# Reading a nanobody interface with O13800

The target is the protein with UniProt accession O13800, or a domain of it: MNQVTQFSGNSANLMLYWILKSYYSRFDRIMWIDTLGTFNPAALPLPCLEKTMLVRSFDAQGLKDAVDELESNLKSSEDQAYALCIDSFSNPIGLLMAQGNISFAHAFMMTLGRKCRILTRKFRLAVYLSTSLVYIKQLHLSKPALGNSWPFCLDHSYILEDQQHNKCLVHCNQSRKDLLGCSQLFLLLKGSFTHEYLTIDFYNGTPVSVSSKLHVSPSLYHSSTLNSPS

The starting binder is this nanobody: DVQLVESGGGLVQPGGSLRLSCAASGRTFSSYAVGWFRQAPGKEREFIGAISGSGGSTYYAVSEKGRFTISRDNSKNTLYLQMNSLRPEDTAVYYCAAKEYFRAVSYSDYDYWGQGTLVTVSS

Predicted structure:
């Protein structure tokens, strides 16, 4: 999965746990960067934890240092598959912006995002990010944090809309590839191909099921076949 | 250069807790990333975790399910390893190590090593 994928919203970190719980066997190594201090090892199976490096970093420089360390590890183990999870990417950037030098914070963010994307092209690396939502009063909507330039660093962006009864609706906000990129995410979560959108049930903050047939909305998601050389 | 001396090892019962200390001497401790390793008899040296010079970032091998916590106190030039819920398989010589211009999670060689402190977990 050599791509950069963002999940935005209050439940975004739970998607990161679900992805690792479901797919850790596809990775030889995992780095989890915890910028909020909220990492819950009980959310992951022991075999997943055994290949996971936890990084607790609470500022932007610590986040950069962790990504630089990952690059060094990738260079020394080029035949290994890695996952990088960052929960959350927006928090240390927001703190840097709050220090008052917005231009520096923006340049720092874009440099780091571009690096993550370049690493996914150069190595066997999947990157999963969580970010907050911000409310845009003039548009009466919420959108992913970090401004208008940030999406250029992403291959996929999903917005998690919390629902009643511990459910979360996942909206595809951005995909650099067509619906096939979104379909690959559905296939990995479900194990089968179908023409529907994703509904995720949560239990104690952990995604426990993916339902798609009971909540099909043709206007949200359509499978379009794109021949992948993989 | 930095010199490192571990202390706090000893015999502890299963389920017990132990706090290891690593006292550093020499030039500015805060310019070094420092970490903990252990080596059980007949096994290779195993990375436990590390902390950046400022203490702003900590790195863990998560296989211990959060039982171990690394911290540093730069005012005392000391690195700590808090170990909880100890098991017989935690029996090892525990080493602290330092690397100038820290990139600890790379598993690259550390430049400075302590002599180790033995931890034995047995009833």
């Amino acid at each position: 999965m050599n791509q950069v994928t963002q999940f935005s919203g209050n439940s975004a970190n739970l998607m990161l746990y679900w992805i690792l719980k479901s797919y850790y066997s596809r990775f030889d190594r995992i780095m989890w960067i915890d910028t909020l201090g909220t990492f819950n090892p009980a959310a992951l199976p022991l075999p997943c934890l055994e290949k996971t490096m936890l990084v607790r970093s609470f500022d932007a420089q610590g986040l950069k240092d962790a990504v630089d360390e990952l690059e060094s590890n990738l260079k020394s183990s080029e035949d290994q598959a890695y996952a990088l999870c960052i929960d959350s990417f927006s928090n240390p950037i927001g703190l840097l912006m709050a220090q008052g030098n917005i231009s520096f914070a923006h340049a720092f963010m874009m440099t780091l995002g571009r690096k993550c994307r370049i690493l996914t092209r150069k190595f066997r690396l999947a990157v999963y990010l969580s970010t907050s939502l911000v409310y845009i009063k003039q548009l009466h909507l919420s959108k992913p944090a970090l401004g208008n330039s940030w999406p250029f660093c992403l291959d996929h962006s999903y917005i998690l809309e919390d629902q009643q009864h511990n459910k979360c609706l996942v909206h595809c906000n951005q995909s650099r590839k067509d619906l096939l990129g979104c379909s690959q995410l559905f296939l990995l979560l479900k194990g089968s191909f179908t023409h529907e959108y994703l509904t995720i049930d949560f239990y104690n903050g952990t995604p426990v099921s993916v339902s798609s047939k009971l909540h099909v909305s043709p206007s949200l998601y359509h499978s379009s076949t794109l021949n992948s050389p993989s | 250069d930095v010199q490192l001396v571990e202390s706090g090892g000893g015999l502890v019962q299963p389920g017990g807790s132990l706090r290891l200390s690593c006292a550093a001497s020499g030039r500015t401790f805060s310019s070094y990333a420092v970490g903990w390793f252990r080596q059980a008899p007949g096994k290779e040296r195993e990375f436990i975790g590390a902390i950046s010079g400022s203490g702003g970032s900590t790195y863990y091998a998560v296989s211990e399910k959060g039982r171990f916590t690394i911290s540093r106190d730069n005012s005392k030039n000391t690195l700590y390893l808090q170990m909880n819920s100890l098991r017989p398989e935690d029996t090892a010589v525990y080493y602290c190590a330092a690397k100038e211009y820290f990139r600890a999670v790379s598993y690259s060689d550390y430049d400075y090593w302590g002599q180790g402190t033995l931890v034995t977990v047995s009833s």

The site spans target strand residues Thr52 to Ser57, the loop residue Phe39, and helical positions including Leu49, Asp65, Glu69 and Asn73. The binder's CDR2 loop and adjoining framework pair with the strand, backbone to backbone, while CDR3 reaches target Glu69 and Asn73.

Every structure here is computed, and every verdict on binding is a prediction rather than a measurement. Numbering runs sequentially along each chain, without an antibody scheme. Each candidate makes substitutions in the reference, the best binder so far, and is compared with it.

## The framework and CDR3

What happens if we change valine 62 to isoleucine, serine 63 to tyrosine and arginine 103 to threonine?

Result: The combination is predicted to be very harmful. Framework Val62 originally nestles against target Phe39, Leu49, Thr52 and Leu54, while the other two positions make little contact. The candidate has no reliable modelled placement, so contacts cannot explain the loss.

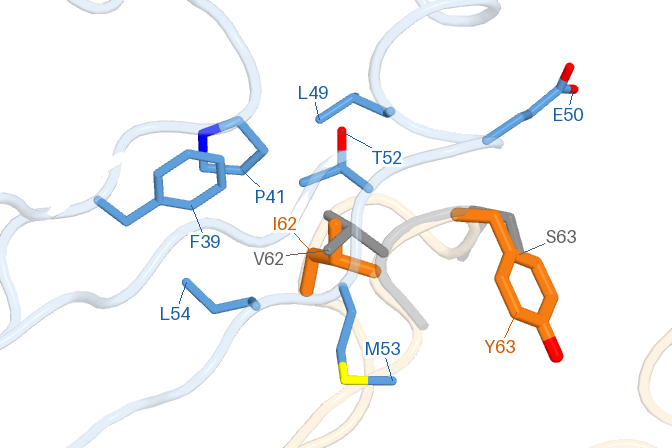
Valine 62 to isoleucine and serine 63 to tyrosine, with old side chains gray, new ones orange, and target residues including Phe39 and Leu54 blue. The close-ups each come from a single predicted structure, whose polar contacts are dashed; a bond that most other predictions lack is treated as absent in the text.

Suppose tyrosine 59 to phenylalanine accompanies valine 62 to isoleucine and arginine 103 to threonine instead?

Result: This is predicted to be harmful. In CDR2, Tyr59 lies against target Met53 and Val55. Phenylalanine removes only its hydroxyl, but the candidate's placement is again uncertain, and no single substitution can be blamed.

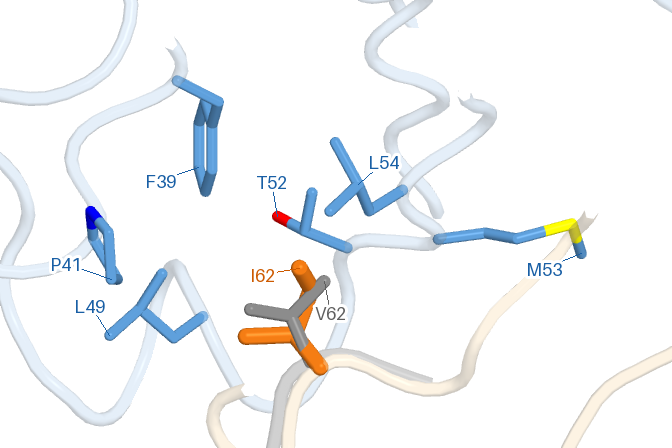
Valine 62 to isoleucine among target Phe39, Leu49 and Leu54.

What about changing only CDR3, with arginine 103 to threonine and alanine 104 to tyrosine?

Result: The pair is predicted to be harmful. Both original residues merely graze target Glu69. A bulky ring may be hard to accommodate here, though there is no dependable structure to confirm that.

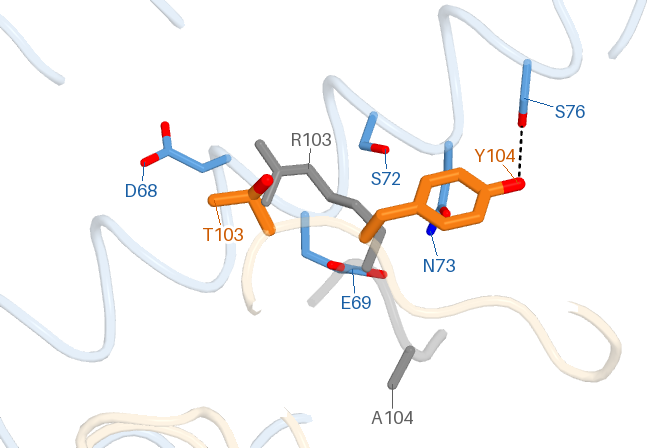
Alanine 104 to tyrosine and arginine 103 to threonine near target Glu69 and Asn73, with the old binder overlaid on the new pose.

And if arginine 103 to threonine comes with alanine 104 to arginine?

Result: Predicted to be slightly helpful, both substitutions enter the reference. Binder Thr103 gains a backbone hydrogen bond to target Ser72. Binder Arg104 makes one to target Glu69 and also hydrogen-bonds to target Asn73. Only position 104 differs from the previous candidate, suggesting that flexible, charged arginine suits this polar helix better than tyrosine.

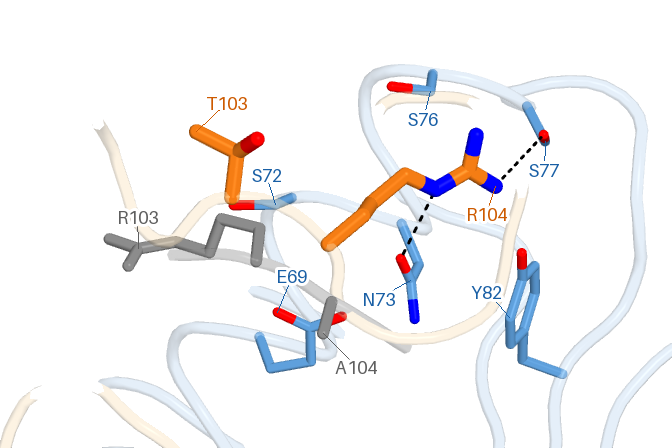
Alanine 104 to arginine and arginine 103 to threonine beside target Glu69, Ser72 and Asn73, with the old binder overlaid.

How does CDR3 respond to arginine 104 to alanine, valine 105 to isoleucine and serine 108 to glutamate?

Result: Together they are predicted to be harmful. Position 104 gives up its hydrogen bonds, position 105 leaves target Glu69 for target Arg29 and Met53, and position 108 still has no steady partner. A new bond from binder Thr103 to target Glu69 apparently does not compensate.

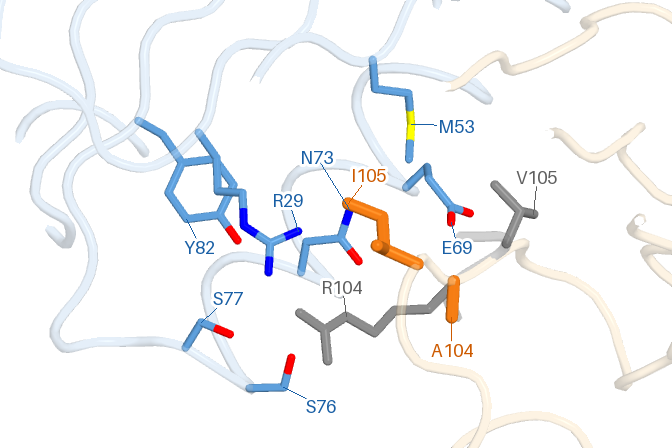
Arginine 104 to alanine and valine 105 to isoleucine with target Arg29, Met53, Glu69 and Asn73.

What would you expect from valine 62 to isoleucine, lysine 65 to tryptophan and arginine 104 to alanine?

Result: This set is predicted to be harmful. It removes the arginine that bonds to target Asn73 and adds bulk at a framework position with no steady contact. As with the earlier Ile62 candidates, the binder cannot be placed confidently, which casts suspicion on isoleucine without isolating it.

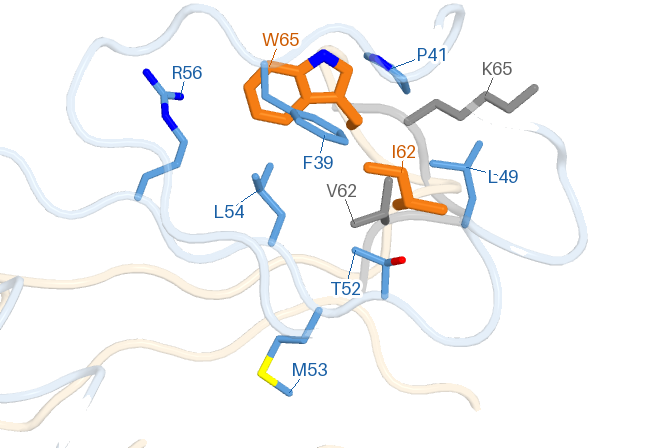
Valine 62 to isoleucine and lysine 65 to tryptophan near target Phe39, Leu54 and Arg56.

## CDR2 and the charged side chains

Where do serine 52 to threonine, glycine 53 to serine, threonine 58 to glutamate and arginine 104 to alanine take us?

Result: They are predicted to be helpful, and all four carry forward. Binder Glu58 keeps the backbone pairing with target Arg56, adds a salt bridge to it and touches target Phe58. Binder positions 52 and 53 stay unengaged, and 104 loses its bonds. The new charge pair is therefore the likeliest cause, though it is not tested alone.

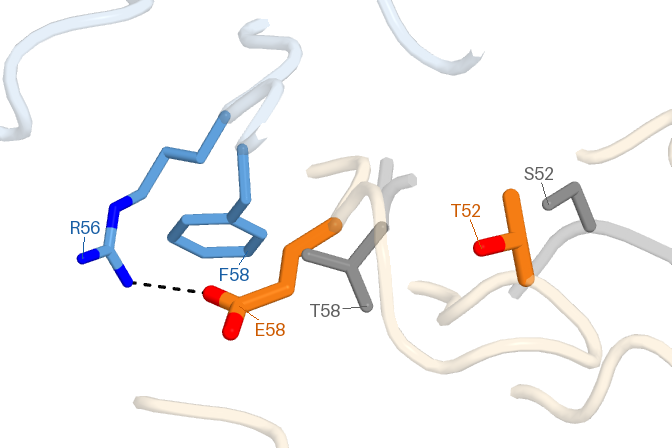
Threonine 58 to glutamate and serine 52 to threonine with target Arg56 and Phe58.

What follows from threonine 52 to arginine and serine 53 to glycine?

Result: The pair is predicted to be helpful and joins the reference. Binder Arg52 reaches target Asp65, where threonine had no steady contact, plausibly because a long, positive side chain suits this acidic helix. Binder Val62 also gains a backbone bond with target Thr52. The restored glycine has no steady partner, but may contribute through loop flexibility.

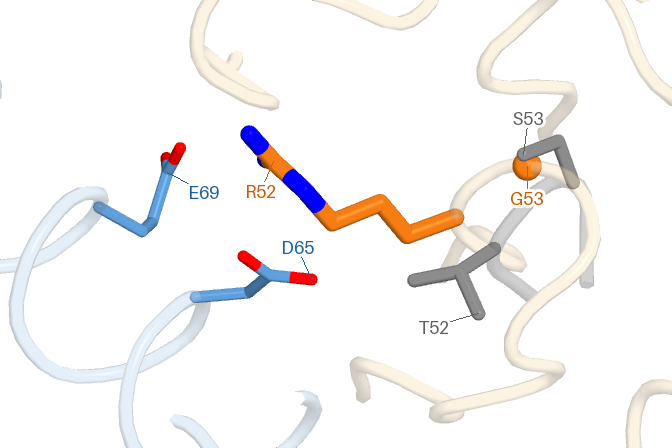
Threonine 52 to arginine and serine 53 to glycine near target Asp65 and Glu69.

## Across the helices and strand

How does arginine 52 to threonine fare alongside valine 105 to arginine?

Result: These substitutions are predicted to be harmful. The contact with target Asp65 disappears, and position 105 trades its backbone bond to target Glu69 for glancing contact with target Asn73 and Ser76. Other CDR3 residues find new contacts, seemingly without making up the difference.

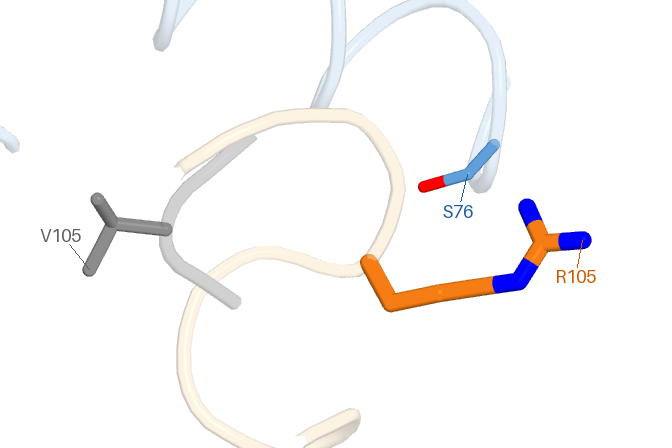
Valine 105 to arginine beside target Ser76, with the old binder overlaid.

What do lysine 65 to tyrosine and valine 105 to methionine do?

Result: They are predicted to be harmless but bring no gain, so the reference stays. Framework Lys65 touches target Leu49, whereas tyrosine spreads over target Phe39, Pro41 and Leu54 and hydrogen-bonds to target Arg56. Meanwhile, position 105 leaves target Glu69 for target Met53. Gains and losses may cancel.

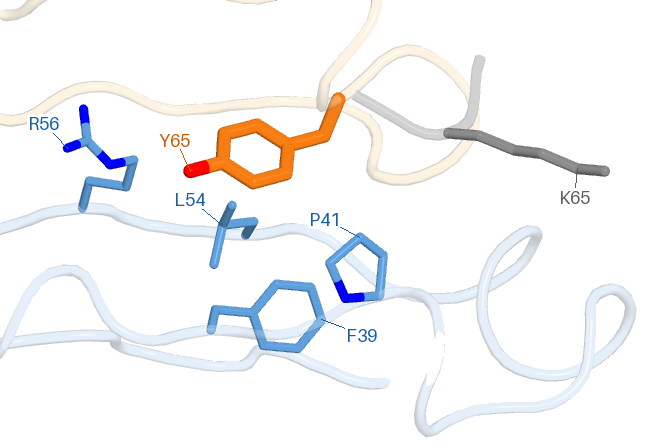
Lysine 65 to tyrosine with target Phe39, Pro41, Leu54 and Arg56, with the old binder overlaid.

What if CDR2 takes arginine 52 to serine, serine 54 to arginine and glutamate 58 to aspartate?

Result: This rearrangement is predicted to be strongly harmful. Binder Ser52 loses target Asp65, but binder Arg54 forms a salt bridge to it, and binder Asp58 still bridges to target Arg56. Elsewhere, binder Tyr59 and Val105 lose interactions with target Glu69. Similar charges with different reach may disturb the wider fit, although the contacts hardly explain so large a loss.

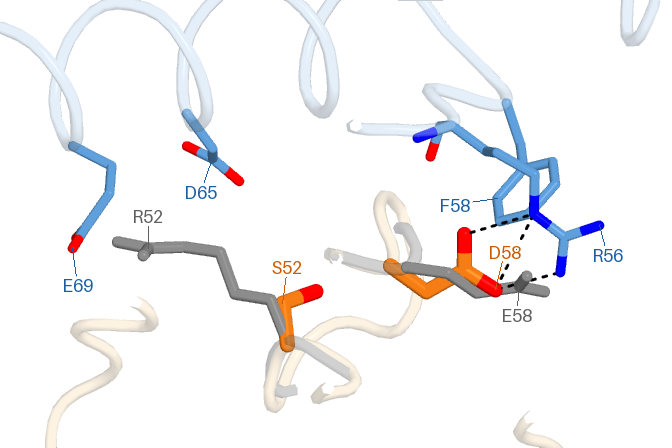
Glutamate 58 to aspartate and arginine 52 to serine near target Arg56, Phe58 and Asp65.

## The hydrophobic patch and strand edge

How do arginine 52 to serine, glutamate 58 to threonine and valine 62 to phenylalanine compare with the reference?

Result: The trio is predicted to be very harmful. Both the contact with target Asp65 and the salt bridge to target Arg56 vanish. Binder Phe62 still meets the hydrophobic patch, but loses the backbone bond with target Thr52. Any of these losses could contribute.

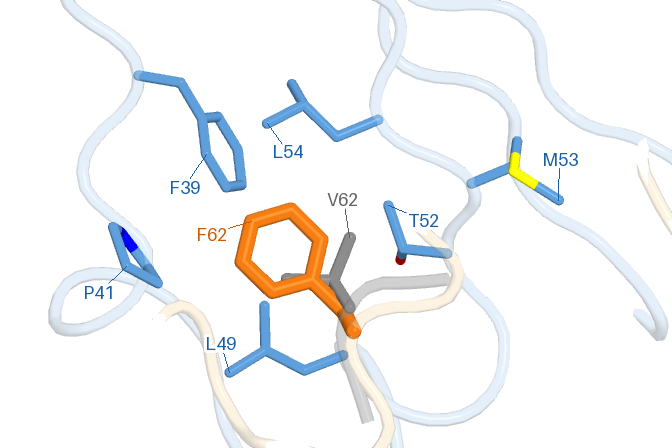
Valine 62 to phenylalanine among target Phe39, Pro41, Leu49 and Leu54.

And valine 62 to leucine, with threonine 103 to arginine?

Result: Both carry forward, since the pair is predicted to be helpful. Binder Leu62 keeps valine's partners and its backbone bond. In CDR3, Arg103 only brushes target Glu69, while binder Tyr107 gains a hydrogen bond to target Ser76. Leucine may fill the patch more snugly, but the contacts do not settle which substitution matters.

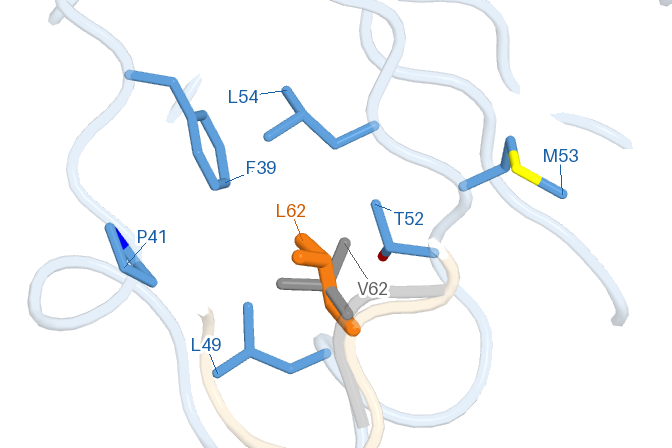
Valine 62 to leucine among target Phe39, Leu49, Thr52 and Leu54.

What does glutamate 58 to leucine do on its own?

Result: It is predicted to be harmful. Backbone pairing with target Arg56 survives, but the salt bridge and packing against that residue go. This lone substitution supports the inference that glutamate's charge matters.

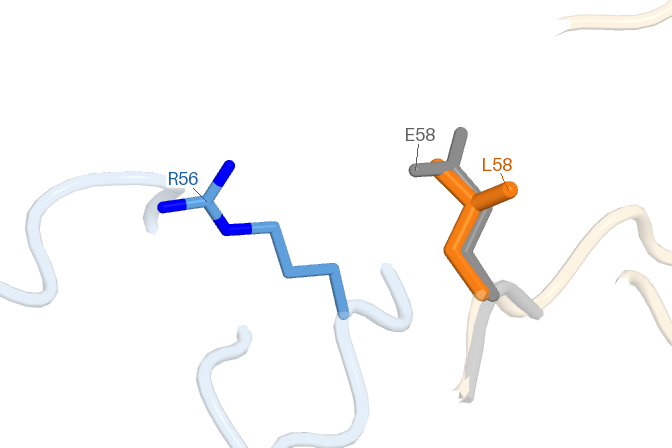
Glutamate 58 to leucine beside target Arg56.

What is your guess for glycine 56 to asparagine, tyrosine 59 to phenylalanine and lysine 65 to tyrosine?

Result: Together they are predicted to be severely harmful. Each finds new partners: binder Asn56 bonds to target Phe58 and Asp59, binder Phe59 adds target Met53 and Ala66, and binder Tyr65 bonds to target Arg56. Yet the nanobody shifts, and its Tyr60 and Leu62 stop packing against target Leu54 and Phe39, respectively. That central packing may be worth more than the additions.

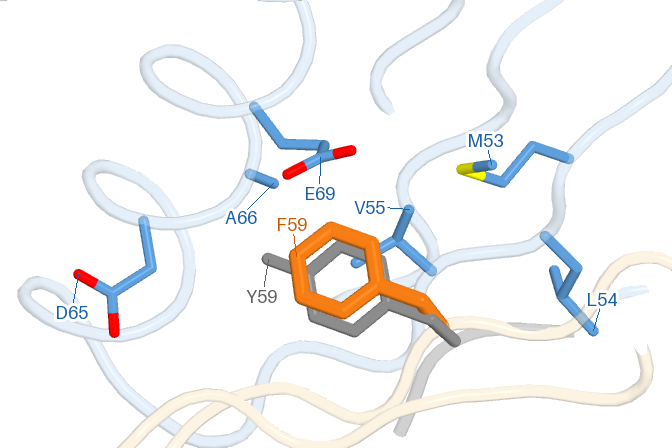
Tyrosine 59 to phenylalanine with target Met53, Val55, Ala66 and Glu69.

What comes of serine 54 to arginine with leucine 62 to valine?

Result: This pairing is predicted to be harmful. Binder Arg54, replacing an unengaged serine, only skims target Asp65. Binder Val62 picks up target Met53 but loses target Phe39, consistent with leucine's extra reach being useful.

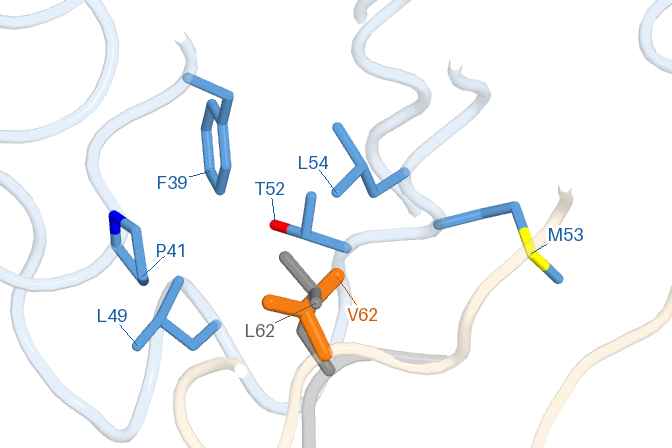
Leucine 62 to valine near target Phe39, Met53 and Leu54.

How does the interface take one added methyl group, serine 57 to threonine?

Result: The substitution is predicted to be harmful. Binder Ser57 hydrogen-bonds to the target's own Ser57, whereas threonine loses that bond and makes only faint contacts. Branching probably disturbs a close fit at the strand.

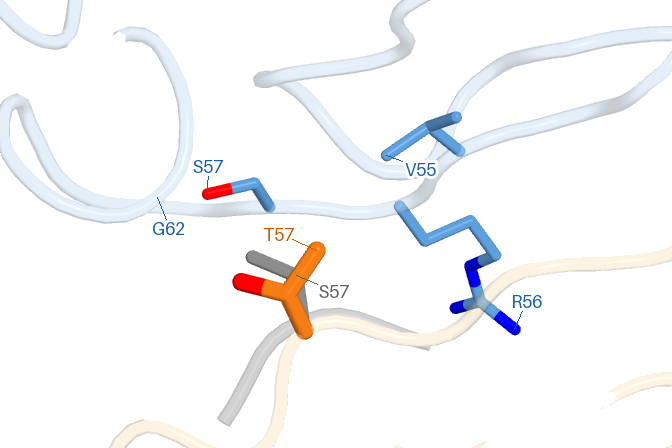
Serine 57 to threonine near target Val55, Arg56, Ser57 and Gly62.

## The whole interface

The best design overall is the candidate that introduces Leu62: DVQLVESGGGLVQPGGSLRLSCAASGRTFSSYAVGWFRQAPGKEREFIGAIRGSGGSEYYALSEKGRFTISRDNSKNTLYLQMNSLRPEDTAVYYCAAKEYFRAVSYSDYDYWGQGTLVTVSS

It is predicted to bind far better than the start. Three substitutions remain: serine 52 to arginine, threonine 58 to glutamate and valine 62 to leucine. Binder positions 53, 103 and 104 are back to their starting residues.

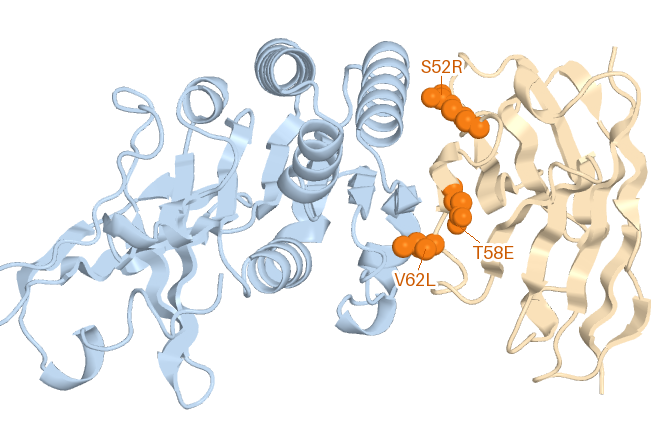
The final complex, with the target pale blue, the binder pale orange and side chains that differ from the start as orange spheres.

What does this target want? The predictions favor backbone pairing from binder positions 58, 60 and 62 to target Arg56, Leu54 and Thr52. Along that edge, they favor a small serine at 57, glutamate at 58 to meet target Arg56, and leucine at 62 for the patch around target Phe39. Binder Tyr59 and Tyr60 supply aromatic packing between them.

At the polar helix, the predictions favor arginine at binder position 52, which forms a salt bridge with target Glu69 in the final model. They also favor keeping CDR3's Val105, Ser106 and Tyr107, which together hydrogen-bond to target Glu69, Asn73 and Ser76.

The clearest things to avoid in the binder are threonine at 57 and a hydrophobic leucine at 58. Isoleucine or phenylalanine at 62, arginine at 54 and removal of Arg52 also look unfavorable, though they appear only in combinations. Be wary, too, of extra contacts that come at the cost of the central packing.